# Side-chain substitutions in a minibinder against an asterid ubiquitin-protein ligase

The target is a ubiquitin-protein ligase from asterids, possibly a single domain of it.

Target sequence: MANLNMASILEKMTGKDKDYRYMATSDLLNELNKEGFKLDAEFEGKLSNVVLQQLDDAAGDVSGLAVKWFDCLLVRLL

Starting binder sequence: SLKRLRRSLRMIAGLIEQLEDFIAKKEEEIEEVAEELEEDDDEEIEEELADLEDKLAAKDIVLAMMRKKYKELKKEIKANQ

Co-folded model of the target and the binder:
């Protein structure tokens, strides 16, 4: 994921294809868990808002992944 | 750095506020659907209510995580002042 495109990730996370939403969120979660990954402050806010919306996702796989994403994110804030 | 901790605290506070609003709206939806179910014992309405309650539970879990982290950040900021 050396060339991760955050705008493309955000677009896929809010798209109508549930498989792409899941994959995009999973890819981001994997990047979040890598040592040295830095999330730009602007994208951190936008991304967090999109993942909040995913808690209501009709696809249970996506909403479950959203909960895990916040768990991982919040651990890194200390 | 103290600046990073304070930025993180502000971000978490904003997320908590947003999530609290989403929870309040979801609770209103649940109340409305529950009233609908009382008038019409329909299986589709029952399924809708169950789905709304599941999504509320997920939000409550995340809110608890955020509130715990908020307290941890405040404690760390005080320790570094």

Structures and outcomes alike are computed: a predicted interface, not an experiment, decides how each candidate fares.

## The helical face and the target's C-terminal leucines

The first candidate carries Met11Leu + Met65Ser; substitutions always refer to the binder. Met11, on helix 1, lies against target Glu44 and Leu77, and Met65, on helix 2, against target Asp71. The modelled interaction gets stronger, and this becomes the parent sequence for further changes. Leu11 keeps both partners, Ser65 only grazes target Leu74, and binder Met66 now reaches Leu74. A less flexible side chain at 11 or less bulk at 65 could be responsible.

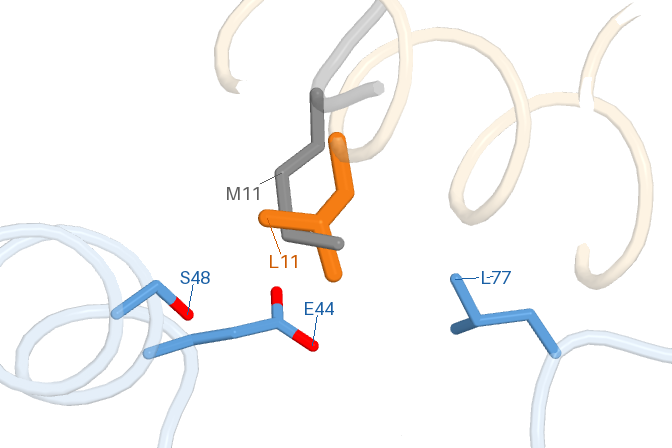
Met11Leu with target Glu44, Ser48 and Leu77, the old side chain in gray, the new in orange and the target's residues in blue. Dashes in these pictures mark polar contacts in a single prediction; the discussion ignores those that don't recur across predictions.

Next comes Ile12Val + Phe22Tyr + Lys69Glu. Ile12 rests on target Leu74, Phe22 covers target Leu52 and Gln53, and Lys69 both lies along Leu74 and hydrogen-bonds to its backbone. The result is a large predicted loss, and the model cannot place the binder reliably. Lys69Glu is a plausible cause, since glutamate cannot donate a hydrogen bond to a backbone carbonyl, but it is not tested alone.

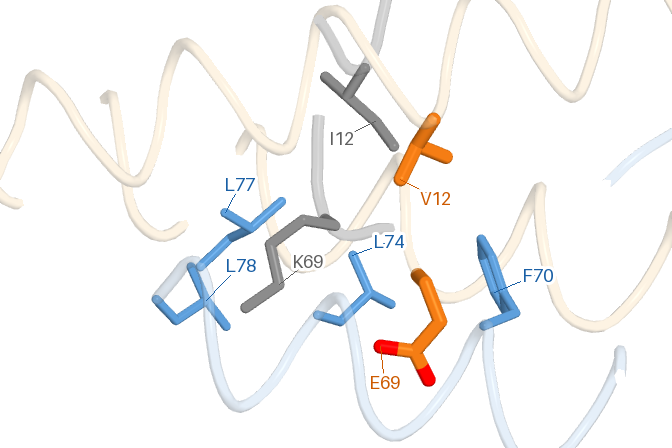
Lys69Glu and Ile12Val with target Phe70, Leu74, Leu77 and Leu78.

In Gly14Arg + Leu52Ala + Lys59Met, binder Gly14 and Leu52 have no lasting contact with the target, while Lys59, on helix 2, forms a salt bridge with target Asp56. The prediction is about level, so the parent sequence stays. Arg14 brushes target Gly45, Ala52 remains uninvolved, and Met59 packs against target Leu55 and Asp56. Nonpolar contact may compensate for the lost charge pair.

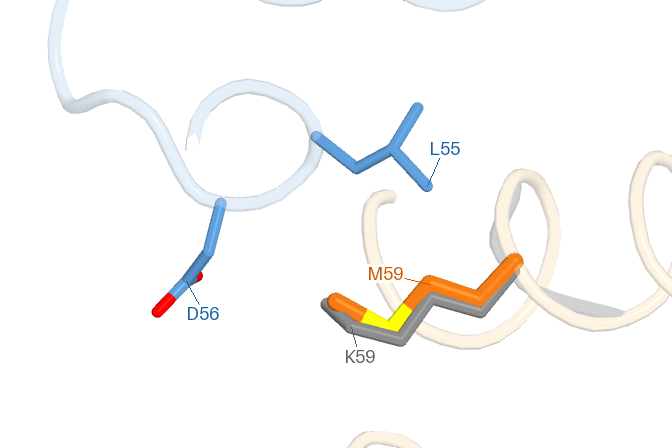
Lys59Met with target Leu55 and Asp56.

The following candidate is Ser8Gln + Lys59Met + Leu73Ile. Ser8 touches target Leu77, Lys59 pairs with target Asp56, and binder Leu73 leans on target Leu78. It comes out ahead in the prediction, and all three substitutions are carried forward. Gln8 retains Leu77 and adds a hydrogen bond to the backbone of Leu78, Met59 packs as in the previous candidate, and Ile73 only skims Leu77 and Leu78. Binder Lys69 also gains packing and a backbone hydrogen bond with Leu77. Since Met59 brought no net gain in its earlier combination, a better hold on the target's C-terminal loop is the likelier explanation.

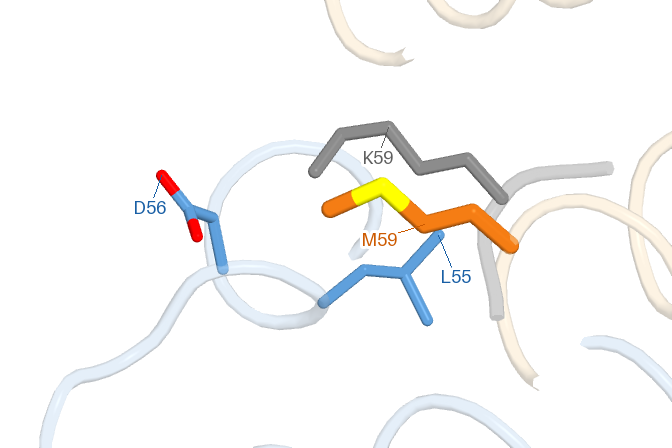
Lys59Met beside target Leu55 and Asp56.

Gln8Ile + Leu19Trp alters helix 1, where Gln8 holds the target's terminal loop and Leu19 meets target Leu52. By the model, this candidate is far less likely to bind. It adopts a different pose, with Ile8 on target Asp56 and Trp19 on target Leu73, Leu74 and Leu77. Isoleucine cannot make the side-chain hydrogen bond, and tryptophan may be too large for the original site.

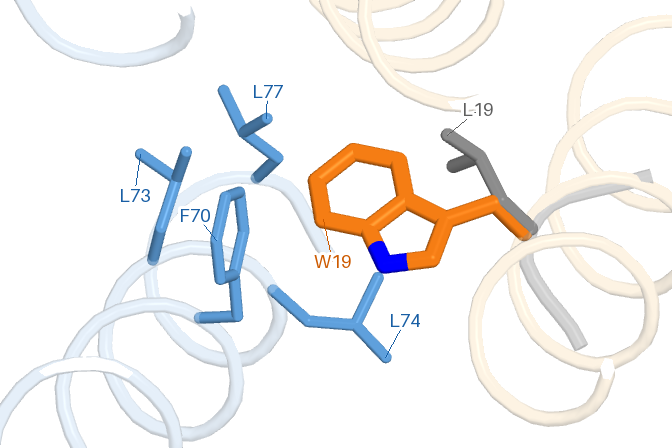
Leu19Trp with target Phe70, Leu73, Leu74 and Leu77, the old binder laid onto the new pose.

Arg4Gly + Gln8Ser + Lys55Arg involves both helices. Arg4 grazes target Leu78, Gln8 bonds to that residue's backbone, and Lys55 lies against target Asp56, hydrogen-bonding to the backbone of Asp56 and Asp57. The candidate is inferior by the score. Arg55 forms a salt bridge with Asp56 but gives up the Asp57 bond, and Gly4 makes no stable contact. Ser8 still touches target Leu77 without bonding to Leu78, and binder Lys69 lets go of Leu77. This undoes the loop contacts that arrived with Gln8, supporting the inference that they matter.

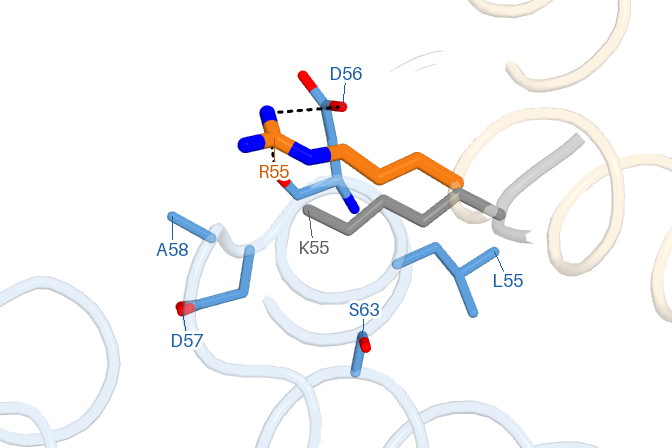
Lys55Arg with target Leu55, Asp56, Asp57, Ala58 and Ser63.

## The hydrophobic centre and its borders

Ala58Asp + Ile61Thr + Met66Phe is confined to helix 2. Ala58 scarcely reaches target Val67, Ile61 has no regular partner, and Met66 sits on target Phe70 and Leu74. A predicted gain makes this the new parent sequence. Asp58 packs against Val67, Thr61 stays out of the interface, and Phe66 extends to target Leu52 while keeping the methionine's partners. An aromatic ring plausibly suits this nonpolar patch, though the credit cannot be assigned to it alone.

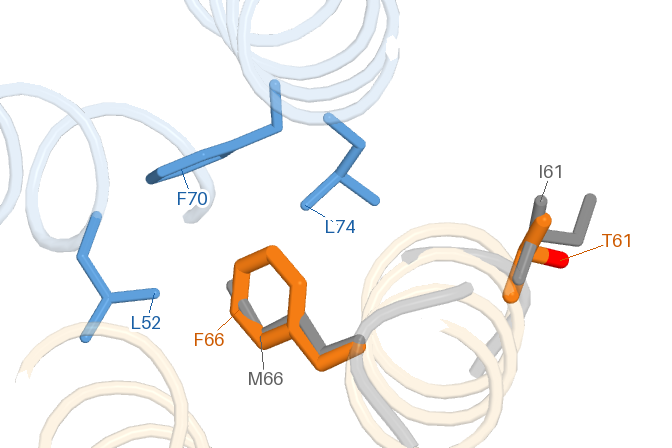
Met66Phe and Ile61Thr with target Leu52, Phe70 and Leu74.

With Gln8Asn + Leu19Trp, the substituted residues are again Gln8, which engages target Leu77 and Leu78, and Leu19, which rests on target Leu52. The modelled interaction gets much weaker, and no dependable pose emerges. Asparagine keeps the amide but may be too short to reach the loop. Tryptophan is common to both heavy losses at these positions, which suggests crowding at 19.

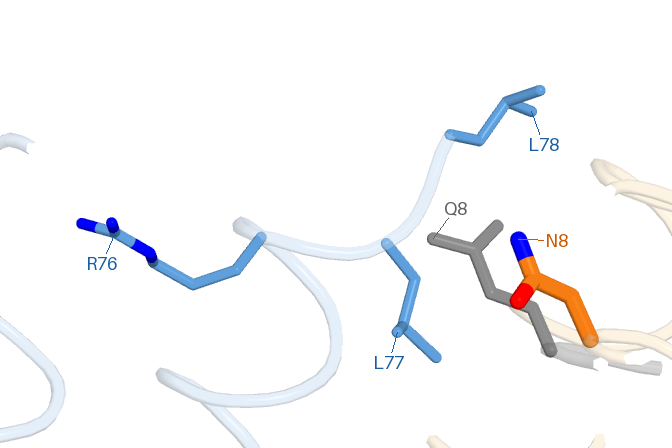
Gln8Asn with target Arg76, Leu77 and Leu78, the variant laid onto the earlier design's pose.

Phe22Leu + Phe66Met replaces the ring on target Leu52 and Gln53 and the ring on target Leu52, Phe70 and Leu74. The prediction hardly moves, and the parent sequence is retained. Leu22 makes only glancing contacts, Met66 loses Leu52, and binder Glu29 comes near the like-charged target Asp56. The contacts do not explain this tolerance, which cautions against attributing the earlier gain to Phe66.

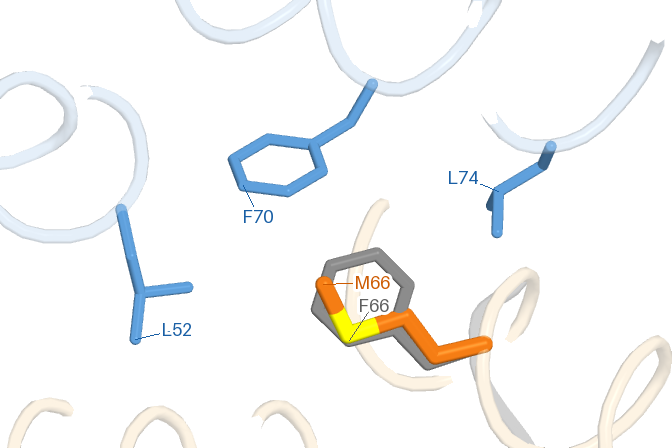
Phe66Met with target Leu52, Phe70 and Leu74.

Lys26Asn + Val62Phe + Lys69Glu spans the interface. Lys26, on helix 1, pairs with target Asp56; Val62 nestles among target Leu55, Val67 and Phe70; and Lys69 lies along target Leu74 and Leu77, bonding to the backbone of each. The candidate falls far behind in the prediction, without a trustworthy placement. Any of the three could contribute: asparagine lacks the charge, phenylalanine may overfill the valine's site, and glutamate cannot donate the backbone bonds.

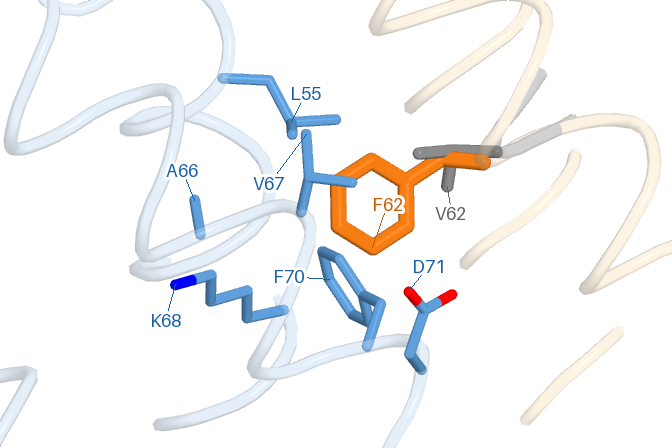
Val62Phe with target Leu55, Ala66, Val67, Lys68, Phe70 and Asp71, the variant laid onto the earlier design's pose.

## The edges at target Asp56 and Leu78

In Arg4Phe + Lys26Arg + Glu76Ala, Arg4 starts in light contact with target Leu78, Glu76 packs against that leucine, and Lys26 forms its salt bridge with target Asp56. The predicted loss is large. Arg26 preserves the bridge, but Phe4 finds no partner and Ala76 only brushes Leu78. Binder Ile12 also loses target Leu77, and binder Lys55 loses its own salt bridge with Asp56. Small disturbances at both ends of the interface may add up.

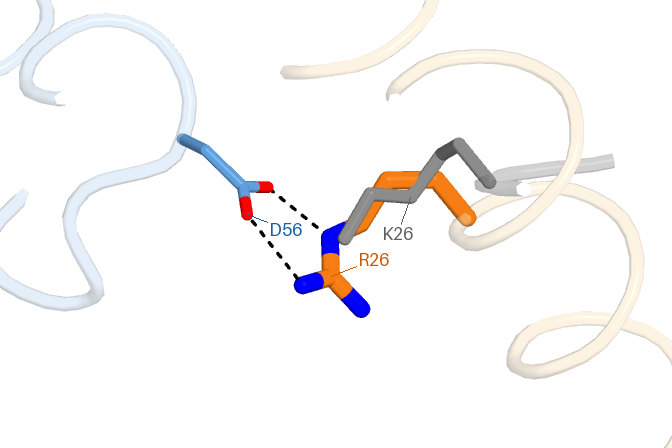
Lys26Arg with target Asp56.

Lys26Arg + Glu72Leu + Glu76Ala repeats two of those substitutions and also replaces Glu72, which just reaches target Leu78. The modelled interaction gets weaker, though less severely. Arg26 again pairs with target Asp56, while Leu72 and Ala76 make marginal contact with Leu78. Binder Leu15 gains target Leu52 and binder Phe22 gains Asp56, but binder Val62 separates from target Phe70. The bulkier arginine might shift the helices, although this pair of candidates cannot distinguish its effect from that of Ala76.

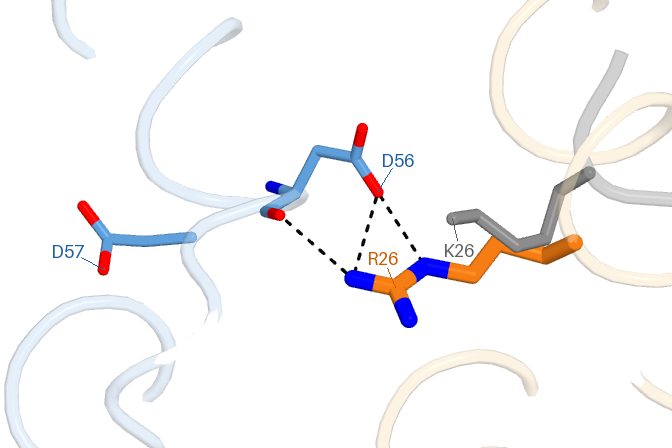
Lys26Arg with target Asp56 and Asp57.

## The rim and outer surfaces of the helices

Gln18Thr + Phe22Leu changes two binder residues that lie on target Leu52; Gln18 also hydrogen-bonds to target Asn49, and Phe22 touches target Gln53. By the model, binding is about as likely as before, and the parent sequence stands. Thr18 keeps Leu52 without the hydrogen bond, and Leu22 keeps both partners. The Asn49 bond therefore seems dispensable, perhaps because water can satisfy a polar group at the rim.

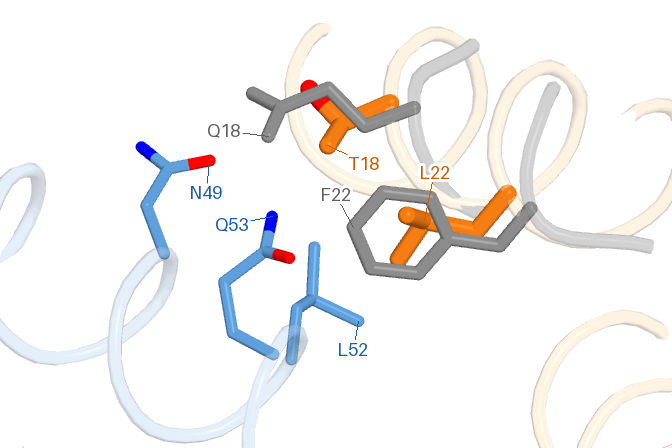
Gln18Thr and Phe22Leu with target Asn49, Leu52 and Gln53.

Glu28Ala + Lys71Ala removes a charge from each helix, at positions with no persistent target contact. The candidate is on a par by the score and is not kept. Neither alanine engages the target, as expected for positions outside the interface.

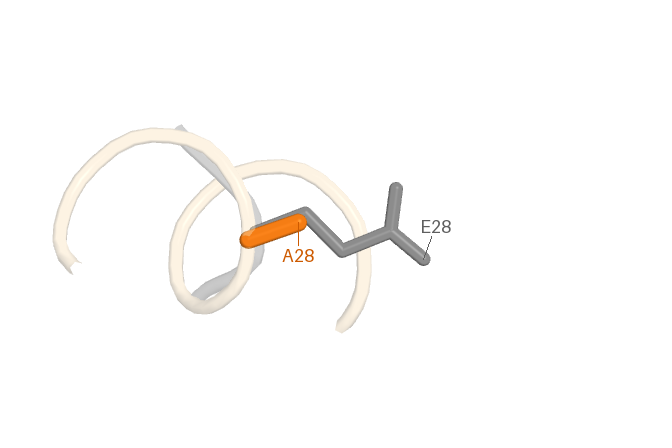
Glu28Ala, with no target residue close enough to be drawn.

Asp60Asn + Glu76Ala combines a position that has no target partner with the glutamate that rests on target Leu78. There is no appreciable predicted change, and the parent sequence continues. Asn60 stays free and Ala76 only skims Leu78. Glu76 thus appears to contribute little, which points toward Arg26 or the other accompanying substitutions in the earlier losses with Ala76.

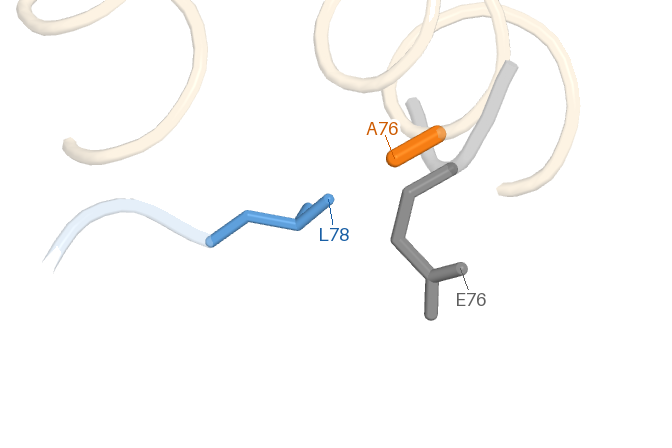
Glu76Ala with target Leu78.

## The terminal loop and the Leu52 patch

Gln8Gly + Lys26Ala + Lys69Leu replaces the residues that bond to the target backbone at Leu78 (Gln8) and at Leu74 and Leu77 (Lys69), along with a salt-bridge partner of target Asp56 (Lys26). It is far inferior by the score, and the model settles on no convincing pose. None of the new side chains can form these polar interactions. Every candidate lacking Lys69 loses its pose, suggesting that the amine matters, although that position never changes alone.

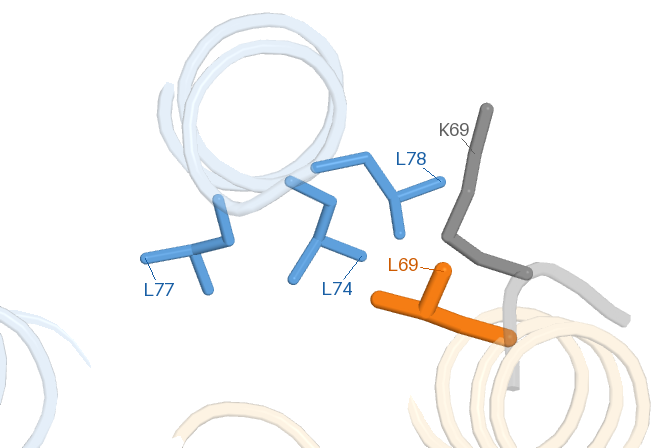
Lys69Leu with target Leu74, Leu77 and Leu78.

In Phe22Tyr + Glu72Pro, Phe22 covers target Leu52 and Gln53, and Glu72 grazes target Leu78. The modelled interaction is essentially unchanged, so the parent sequence remains. Tyr22 keeps the same partners, and Pro72 packs against Leu78. Proline usually disrupts a helix, and the contacts do not explain why it is tolerated here. The tolerance of Tyr22 makes it an unlikely cause of the earlier loss with Ile12Val + Phe22Tyr + Lys69Glu.

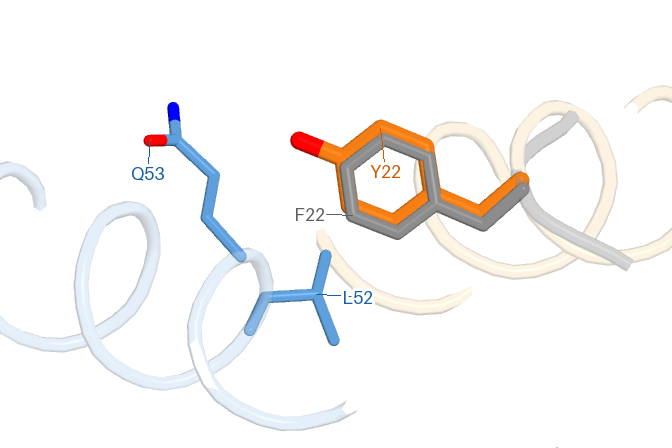
Phe22Tyr with target Leu52 and Gln53.

## What the predictions favor

The best design carries Ser8Gln + Met11Leu + Ala58Asp + Lys59Met + Ile61Thr + Met65Ser + Met66Phe + Leu73Ile. It comes out far ahead of the starting binder in the prediction, with a confidently modelled interface.

Final binder sequence: SLKRLRRQLRLIAGLIEQLEDFIAKKEEEIEEVAEELEEDDDEEIEEELADLEDKLADMDTVLASFRKKYKEIKKEIKANQ

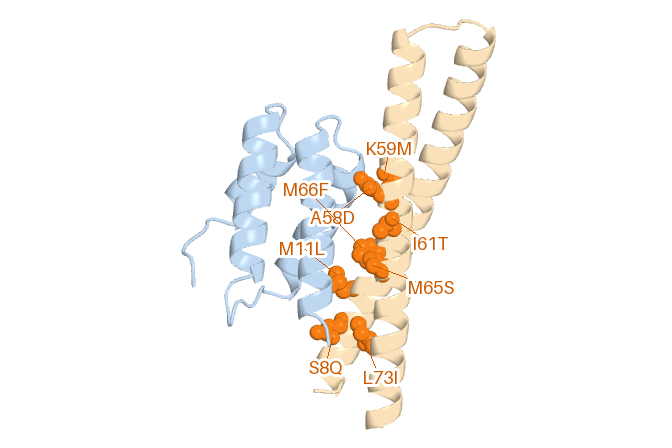
The whole final complex, with the target in pale blue, the binder in pale orange and the side chains that differ from the start as orange spheres.

The predictions favor a nonpolar centre of moderate bulk. Binder Leu19 rests on target Leu52, Met59 and Val62 on target Leu55, and Val62 and Phe66 on target Phe70, with methionine also acceptable at 66. Position 22 accepts phenylalanine, tyrosine or leucine. Further along helix 1, Leu11, Ile12 and Leu15 cover target Glu44, Leu77 and Ser48, respectively.

At the ends, the model prefers long hydrogen-bond donors: binder Gln8 and Lys69 for the target backbone at Leu74, Leu77 and Leu78, and binder Lys26 and Lys55 around target Asp56. Binder positions 18, 28, 60, 71 and 76 appear more permissive.

The predictions argue against tryptophan at 19, phenylalanine at 62, a shorter or nonpolar residue at 8, and replacement of the lysines at 26, 55 and 69, even by arginine at the first two. Because every candidate combines substitutions, each of these preferences remains an inference.